Client: My target is a DUF5071 domain-containing protein from Pseudoalteromonas: MNSNIVPQNKHDLDACINLQAIPNSELPLYFEQLLPWLQDINWPVALPVAEKLSQANDDLVPFINEILLGNDDIWKCNAIEYLIMKLKPQVMESALVEVVKIINSPTQSEIDEGVNLIAREAVFYYSHCV

My starting design is a 92-residue minibinder: SKKAKLKNLLAQIRALTVKVVESTDGSAETLQKNKDKAGDIAKQFLEVVKDDPEVAGKVADLIKGAADAKTKSELKDVLYSLFLLIFQEKHA

Co-folded model of the target and the binder:
């Protein structure tokens, strides 16, 4: 088993094992390096990384916002469906602020990729399931 | 405070949304009770946002929408729109 916390490639499941052992207090050190692994949900490391990040506190939200304000609409879809919808309720509410802006004023690319539809689903879920 | 009122209204609209979504009682009486509660929440929200004509206008439309809803599905749409407006105002 390697000692890496951040996956070195899409198949680096040893890093995912090491990541699960990190206490929440240390997790913010890795936010910027971990979030890119959600760009393709089919990567074997993607869901384990998302599951660990879902345990984070509010300090994850600015890093999620960089994704939502960026240009990779597939990454936005994955962040909403597999991370934001799994966050602790208080953290989810904070992350949904930018999601609601996508609902109200989606770009054409966000419409074409269905980001606005997943955004609406996430807010609906929060409104009655959380 | 304004933020405290919005937090309370958000909690109320969430509770009503759960009640409507989970309800198996399709009676006209249950629909009317839920419509009345939606209208009450919307009127309280209107008092909070009355100094913003654009938002107040949208809330007034939702008050009418709650009163006019004829089905559970129509009421759910009103509740979702109301939730979005309250949420946006709380985080403005």
């Amino acid at each position: 088993m390697n000692s890496n916390i951040v996956p070195q490639n899409k198949h680096d499941l040893d890093a995912c094992i090491n990541l699960q052992a990190i206490p929440n207090s240390e997790l913010p050190l890795y936010f910027e390096q971990l979030l890119p692994w959600l760009q393709d949900i089919n990567w074997p490391v993607a869901l384990p990384v998302a599951e660990k990040l879902s345990q984070a506190n509010d300090d994850l939200v600015p890093f999620i916002n960089e994704i939502l304000l960026g240009n990779d609409d597939i990454w936005k879809c994955n962040a909403i469906e597999y991370l934001i919808m799994k966050l602790k309720p208080q953290v989810m509410e904070s992350a949904l602020v930018e999601v609601v802006k996508i609902i109200n004023s989606p770009t054409q690319s966000e419409i074409d990729e269905g980001v606005n539809l997943i955004a609406r689903e996430a807010v609906f879920y929060y409104s009655h399931c959380v | 405070s304004k933020k405290a009122k919005l937090k309370n209204l958000l909690a109320q609209i969430r509770a009503l949304t759960v009640k409507v979504v989970e309800s198996t009682d399709g009676s006209a009486e249950t629909l009317q009770k839920n419509k009345d509660k939606a209208g009450d929440i919307a009127k309280q929200f209107l008092e909070v946002v009355k100094d913003d004509p654009e938002v107040a206008g949208k809330v007034a439309d939702l008050i009418k929408g709650a009163a006019d809803a004829k089905t559970k599905s129509e009421l759910k749409d009103v509740l979702y729109s109301l939730f979005l407006l309250i949420f946006q105002e709380k985080h403005a």

Where do they meet?

Consultant: On a mostly helical target surface running from Glu93 to Val130. Binder helix 4 covers hydrophobic residues including Val97, Val100 and Val123, while helix 1 meets the end of the chain, from Tyr126 onward. Every structure and change in binding here is computed, not measured.

Client: Binder Gln88, in helix 4, touches target Val100 and hydrogen-bonds to Asn104. Does Q88R help or harm binding?

Consultant: It harms predicted binding. Arginine keeps both partners and the hydrogen bond, so the contacts don't explain the loss.

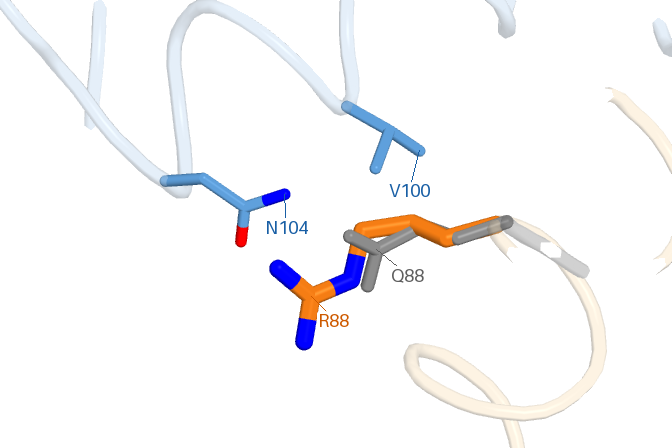
Q88R beside target Val100 and Asn104, with the old side chain gray, the new one orange and target residues blue. The close-ups each come from a single predicted structure, whose polar contacts are dashed; the description keeps to bonds found in a majority of the models.

Client: Does R14H/F87H/Q88F/K90Y gain or lose affinity? Besides Gln88, it replaces Arg14, which bonds to the backbone of target Tyr126 and Val130; Phe87, which covers Glu93, Leu96, Val97 and Val100; and Lys90, which pairs with Glu93.

Consultant: It loses much predicted affinity and has no reliable placement. Removing a hydrophobic ring and several polar links together may be too much, but no replacement can be singled out.

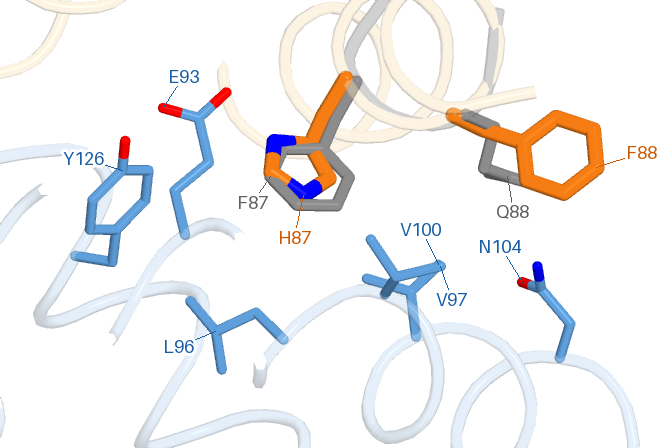
F87H and Q88F laid onto the earlier pose, near target Glu93, Leu96, Val97, Val100, Asn104 and Tyr126.

Client: Binder Val21 touches target His128, Tyr80 lies against Arg120, Val123 and Phe124, and His91 sits beside Phe87, bonding to Glu93. Does V21Y/Y80R/F87W/H91M make the binder less effective?

Consultant: Yes, far less in the prediction, with no dependable pose. Arg80 might repel target Arg120, or the larger rings might crowd the interface.

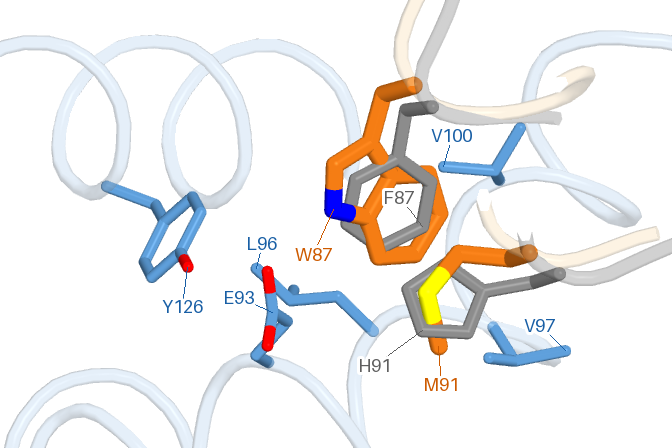
F87W and H91M with target Glu93, Leu96, Val97, Val100 and Tyr126.

Client: R14L/T17R/V18N/V21H: keep or toss? It replaces Arg14 and the helix 1 residues resting on target His128.

Consultant: Toss; predicted binding is much worse, and the pose is uncertain. Leucine cannot make arginine's side-chain hydrogen bonds, and the other replacements bring bulk or polarity to a packing surface. Any could contribute.

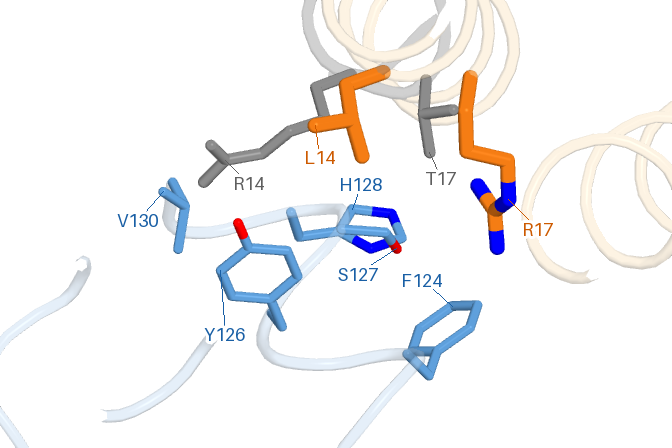
R14L and T17R with target Phe124, Tyr126, Ser127, His128 and Val130.

Client: Back to Gln88 and its partners, target Val100 and Asn104. Tell me plainly whether Q88I helps or harms.

Consultant: It harms modelled binding. Isoleucine touches Val100 but cannot bond to Asn104. That may matter, though arginine keeps the bond and also fares worse.

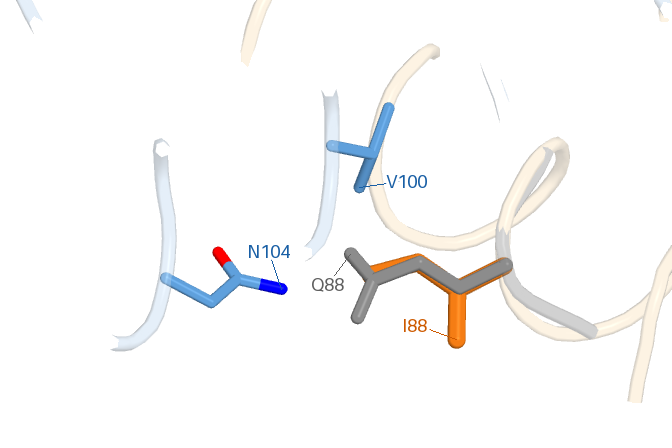
Q88I with target Val100 and Asn104.

Client: Binder Leu10, in helix 1, only grazes target Glu93. Does L10R gain or lose affinity?

Consultant: It gains predicted affinity and becomes the running best. Arg10 lies against target Tyr126 and bonds to the backbone of Tyr126 and Val130, so length and hydrogen-bond donors probably suit this spot. Nearby, Arg14 trades Tyr126 and Ser127 for contact with His128, Thr17 reaches Phe124, and Val21 eases off His128.

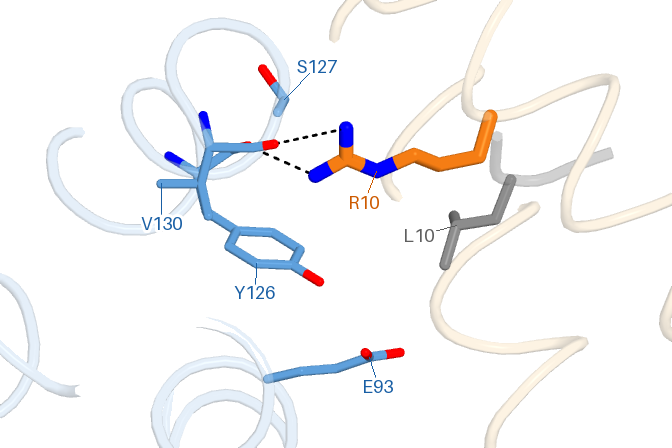
L10R with target Glu93, Tyr126, Ser127 and Val130.

Client: Does R10I/K76Q/F83L/Q88R make that design less effective? Besides Arg10 and Gln88, it changes Lys76, against target Phe124, and Phe83, against Val123, Tyr126 and Ser127.

Consultant: Yes, predicted binding falls sharply, with no trustworthy pose. Losing Arg10's bonds and including the unfavorable Q88R are plausible causes, as is removing Phe83's ring.

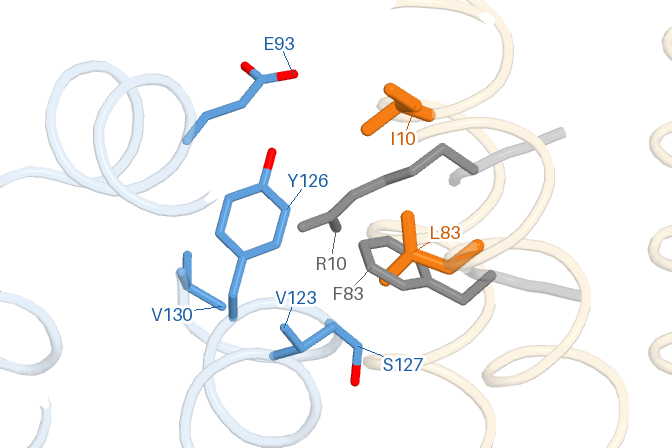
F83L and R10I with target Glu93, Val123, Tyr126, Ser127 and Val130.

Client: R14K/V21T/Y80Q/L84M: keep or toss? Arg14 holds target His128 and Val130, Val21 skims Phe124 and His128, Tyr80 spans Arg120, Val123 and Phe124, and Leu84 touches Val100.

Consultant: Toss; computed binding worsens greatly. Lys14 keeps the backbone bond to Val130, and Thr21 still skims Phe124. Gln80 bonds to Ser127 but gives up Arg120 and Val123, Met84 moves to Ile103, and Gln88 loses its bond to Asn104. A looser helix 4 may be responsible.

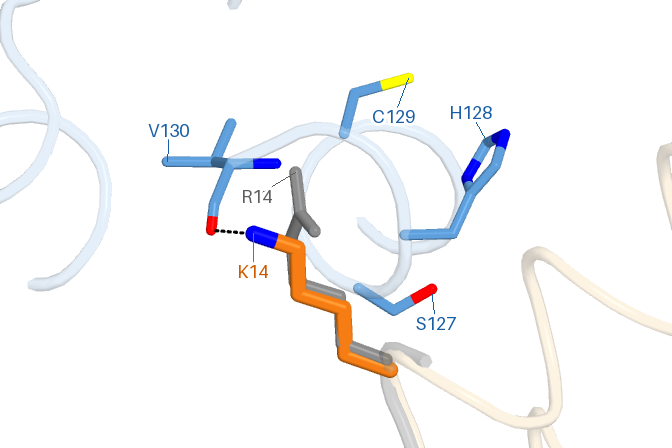
R14K with target Ser127, His128, Cys129 and Val130.

Client: With Arg10 present, Gln88 still meets target Val100 and Asn104. Does Q88I help or harm here?

Consultant: It harms predicted binding again. Isoleucine keeps only Val100, apparently gaining nothing in exchange for the hydrogen bond.

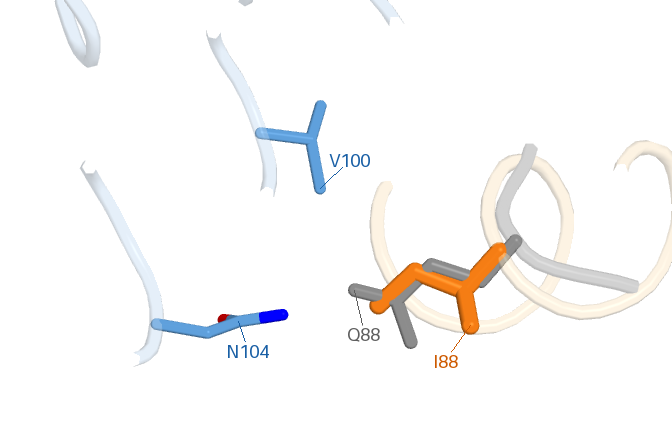
Q88I in the Arg10 design, with target Val100 and Asn104.

Client: Binder Asp61, in helix 3, has no lasting target contact. Does D61G gain or lose against the running best?

Consultant: Neither; predicted affinity is about the same. Glycine makes no steady contact either, which probably explains it. Asp61 stays.

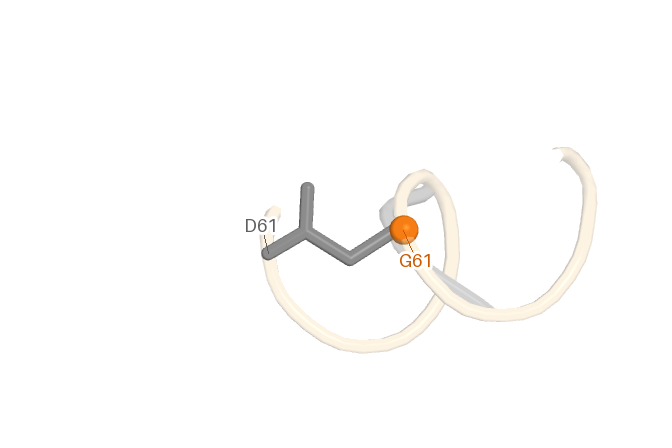
D61G, with no target residue close enough to draw.

Client: Does Y80W/F83L/L84M/K90L make the binder less effective? Along helix 4, Tyr80 and Phe83 flank target Val123, Leu84 meets Val100, and Lys90 pairs with Glu93.

Consultant: Yes, far less by prediction, and its position is unresolved. Reshaping the packing surface while removing a salt bridge could spoil the fit.

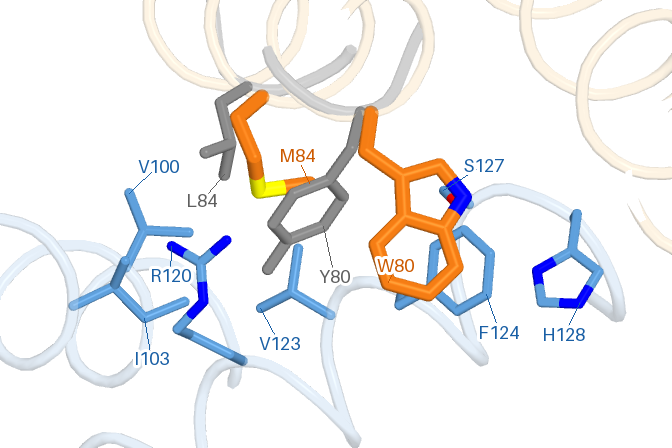
Y80W and L84M laid onto the earlier pose, near target Val100, Ile103, Arg120, Val123, Phe124, Ser127 and His128.

Client: Binder Phe87 now contacts target Glu93, Leu96, Val97, Val100 and Tyr126. F87L: keep or toss?

Consultant: Toss; predicted binding drops steeply, leaving no credible pose. Leucine is hydrophobic too, so the ring's size and flat shape probably matter.

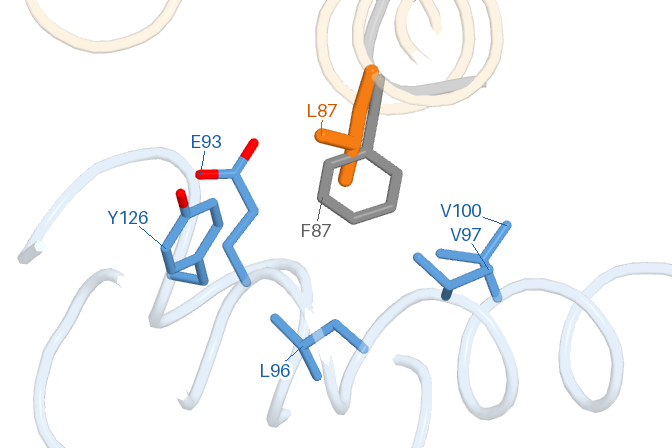
F87L laid onto the earlier pose, near target Glu93, Leu96, Val97, Val100 and Tyr126.

Client: Binder Asp51 sits in a loop without steady target contact. Does D51G help or harm?

Consultant: Neither, really, in the prediction. Glycine also stays clear of the interface, and the running best is unchanged.

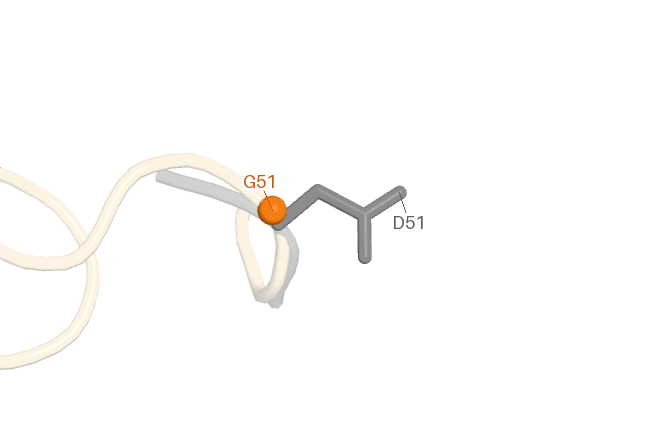
D51G, with no target residue near enough to show.

Client: Binder Leu84 rests on target Val100. Does L84A gain or lose affinity?

Consultant: It loses a great deal of predicted affinity, and no convincing pose emerges. In this setting, a lone methyl group may leave a gap against the hydrophobic surface.

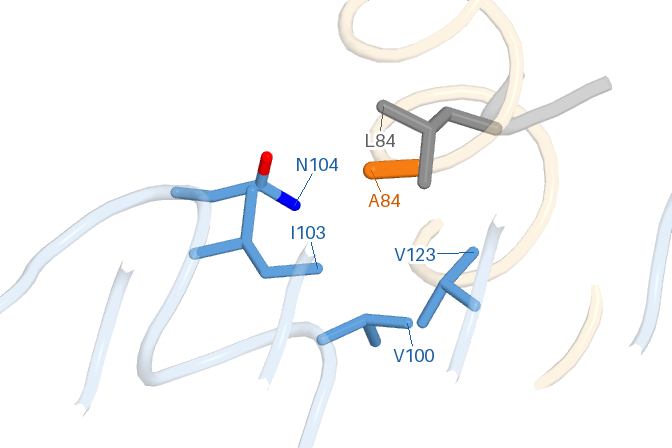
L84A with target Val100, Ile103, Asn104 and Val123.

Client: Does T17I/K76E/L84A/Q88I make the binder less effective? Thr17 touches target Phe124 and His128, Lys76 touches Phe124, Leu84 and Gln88 share Val100, and Gln88 bonds to Asn104.

Consultant: No, it is predicted to be more effective and becomes the running best. The pose shifts. Glu76 forms a salt bridge with target Arg120, Ala84 meets Val100, Ile88 reaches Val100 and Lys101, and Ile17 brushes Val123, Phe124 and Ser127. Arg10 exchanges its backbone bonds for a salt bridge with Glu93 and another hydrogen bond to Tyr126, while Arg14 regains the Tyr126 backbone.

L84A and Q88I each hurt alone, so context matters. The shift may accommodate them while allowing better charge pairing, but no single replacement earns the credit.

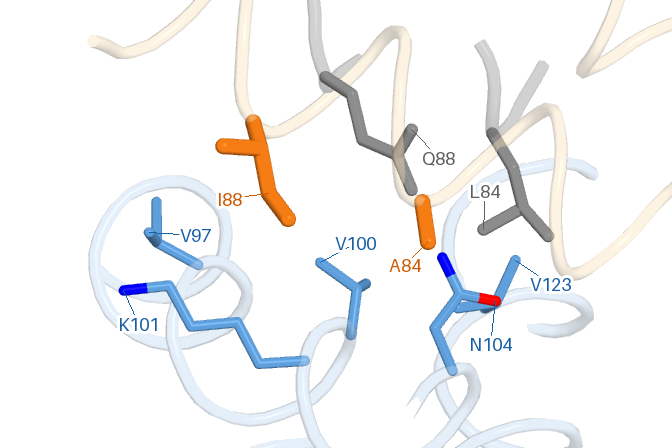
Q88I and L84A with target Val97, Val100, Lys101, Asn104 and Val123.

Client: In this pose, Phe87 still spans target Glu93, Leu96, Val97, Val100 and Tyr126. F87V: keep or toss?

Consultant: Toss; modelled binding worsens. Valine reaches only Val97 and Val100, and binder Ser81 loses a backbone hydrogen bond with Asn104. Like leucine, it seems too small for the patch.

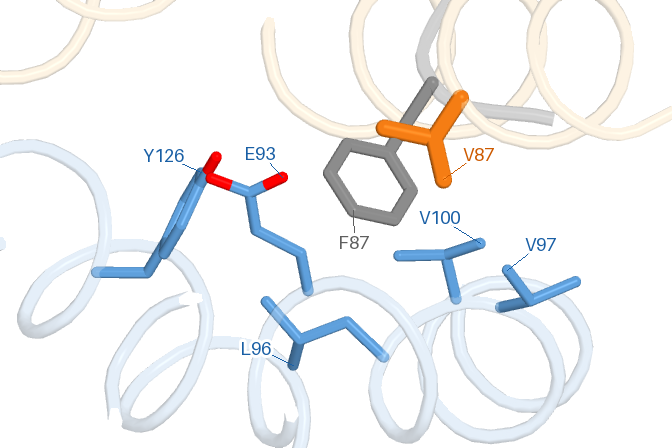
F87V with target Glu93, Leu96, Val97, Val100 and Tyr126.

Client: Binder Arg14 bonds to the backbone of target Tyr126 and Val130 and lies along Tyr126 and Ser127. Does R14K help or harm?

Consultant: Neither, really; predicted binding holds about level, and Arg14 stays. Lysine keeps the packing but not the bonds, and binder Val18 loses Phe124. Those bonds seem dispensable here, perhaps because a long, positive side chain suffices.

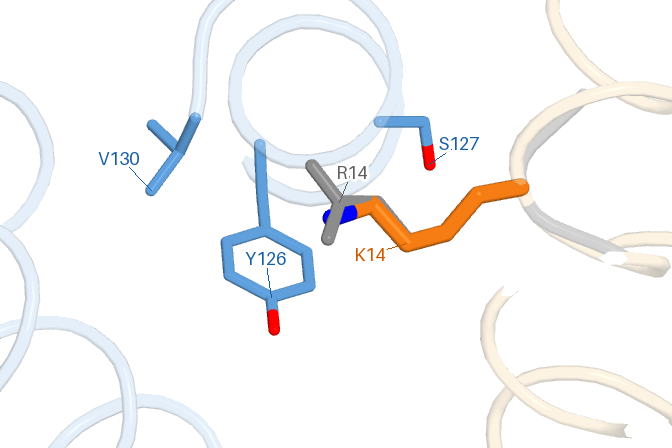
R14K with target Tyr126, Ser127 and Val130.

Client: Does R14E/E22D/D77L/F83M gain or lose affinity? Besides Arg14, it changes Glu22, which touches target Phe124 and bonds to His128; Asp77, paired with Arg120; and Phe83, against Val100, Val123 and Tyr126.

Consultant: It loses heavily in predicted affinity, without a settled pose. A reversed charge, a shortened acid, a lost salt bridge and a missing ring could each contribute.

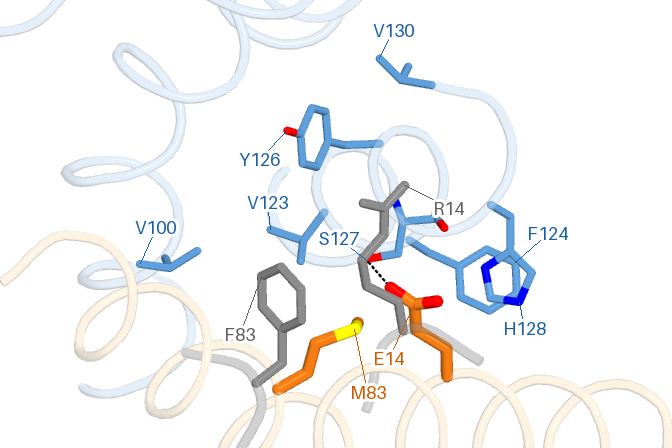
R14E and F83M with target Val100, Val123, Phe124, Tyr126, Ser127, His128 and Val130.

Client: Which design is best overall?

Consultant: The one carrying L10R/T17I/K76E/L84A/Q88I, predicted to bind far better than the start, with a confidently modelled interface: SKKAKLKNLRAQIRALIVKVVESTDGSAETLQKNKDKAGDIAKQFLEVVKDDPEVAGKVADLIKGAADAKTKSELEDVLYSLFALIFIEKHA

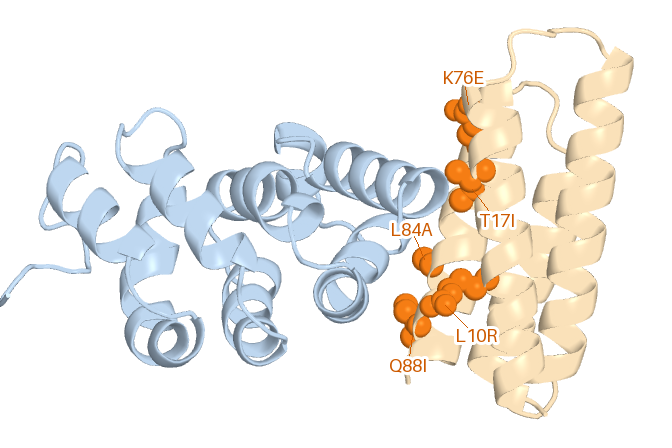
The final complex, with the target pale blue, the binder pale orange and side chains that differ from the start as orange spheres.

Client: So what does this target want from a binder?

Consultant: The predictions favor a hydrophobic center with matched charges around it. Binder Phe87 covers the patch around target Val97 and Val100, and smaller aliphatic side chains fare worse there. Tyr80 and Phe83 extend the packing over Val123, though neither is changed alone.

At the edges, they favor arginine at binder position 10, near target Glu93 and Tyr126, and arginine or lysine at 14. The best design also sets Glu76 and Asp77 against target Arg120, Ser81 against Asn104, and Val18, Val21 and Glu22 against Phe124. Ala84 and Ile88 are favored only in the combination with Ile17 and Glu76, while glycine at 51 or 61 changes little.

The predictions argue against shrinking Phe87, replacing Leu84 with alanine or Gln88 with arginine or isoleucine in isolation, and removing several aromatic or charged contacts at once.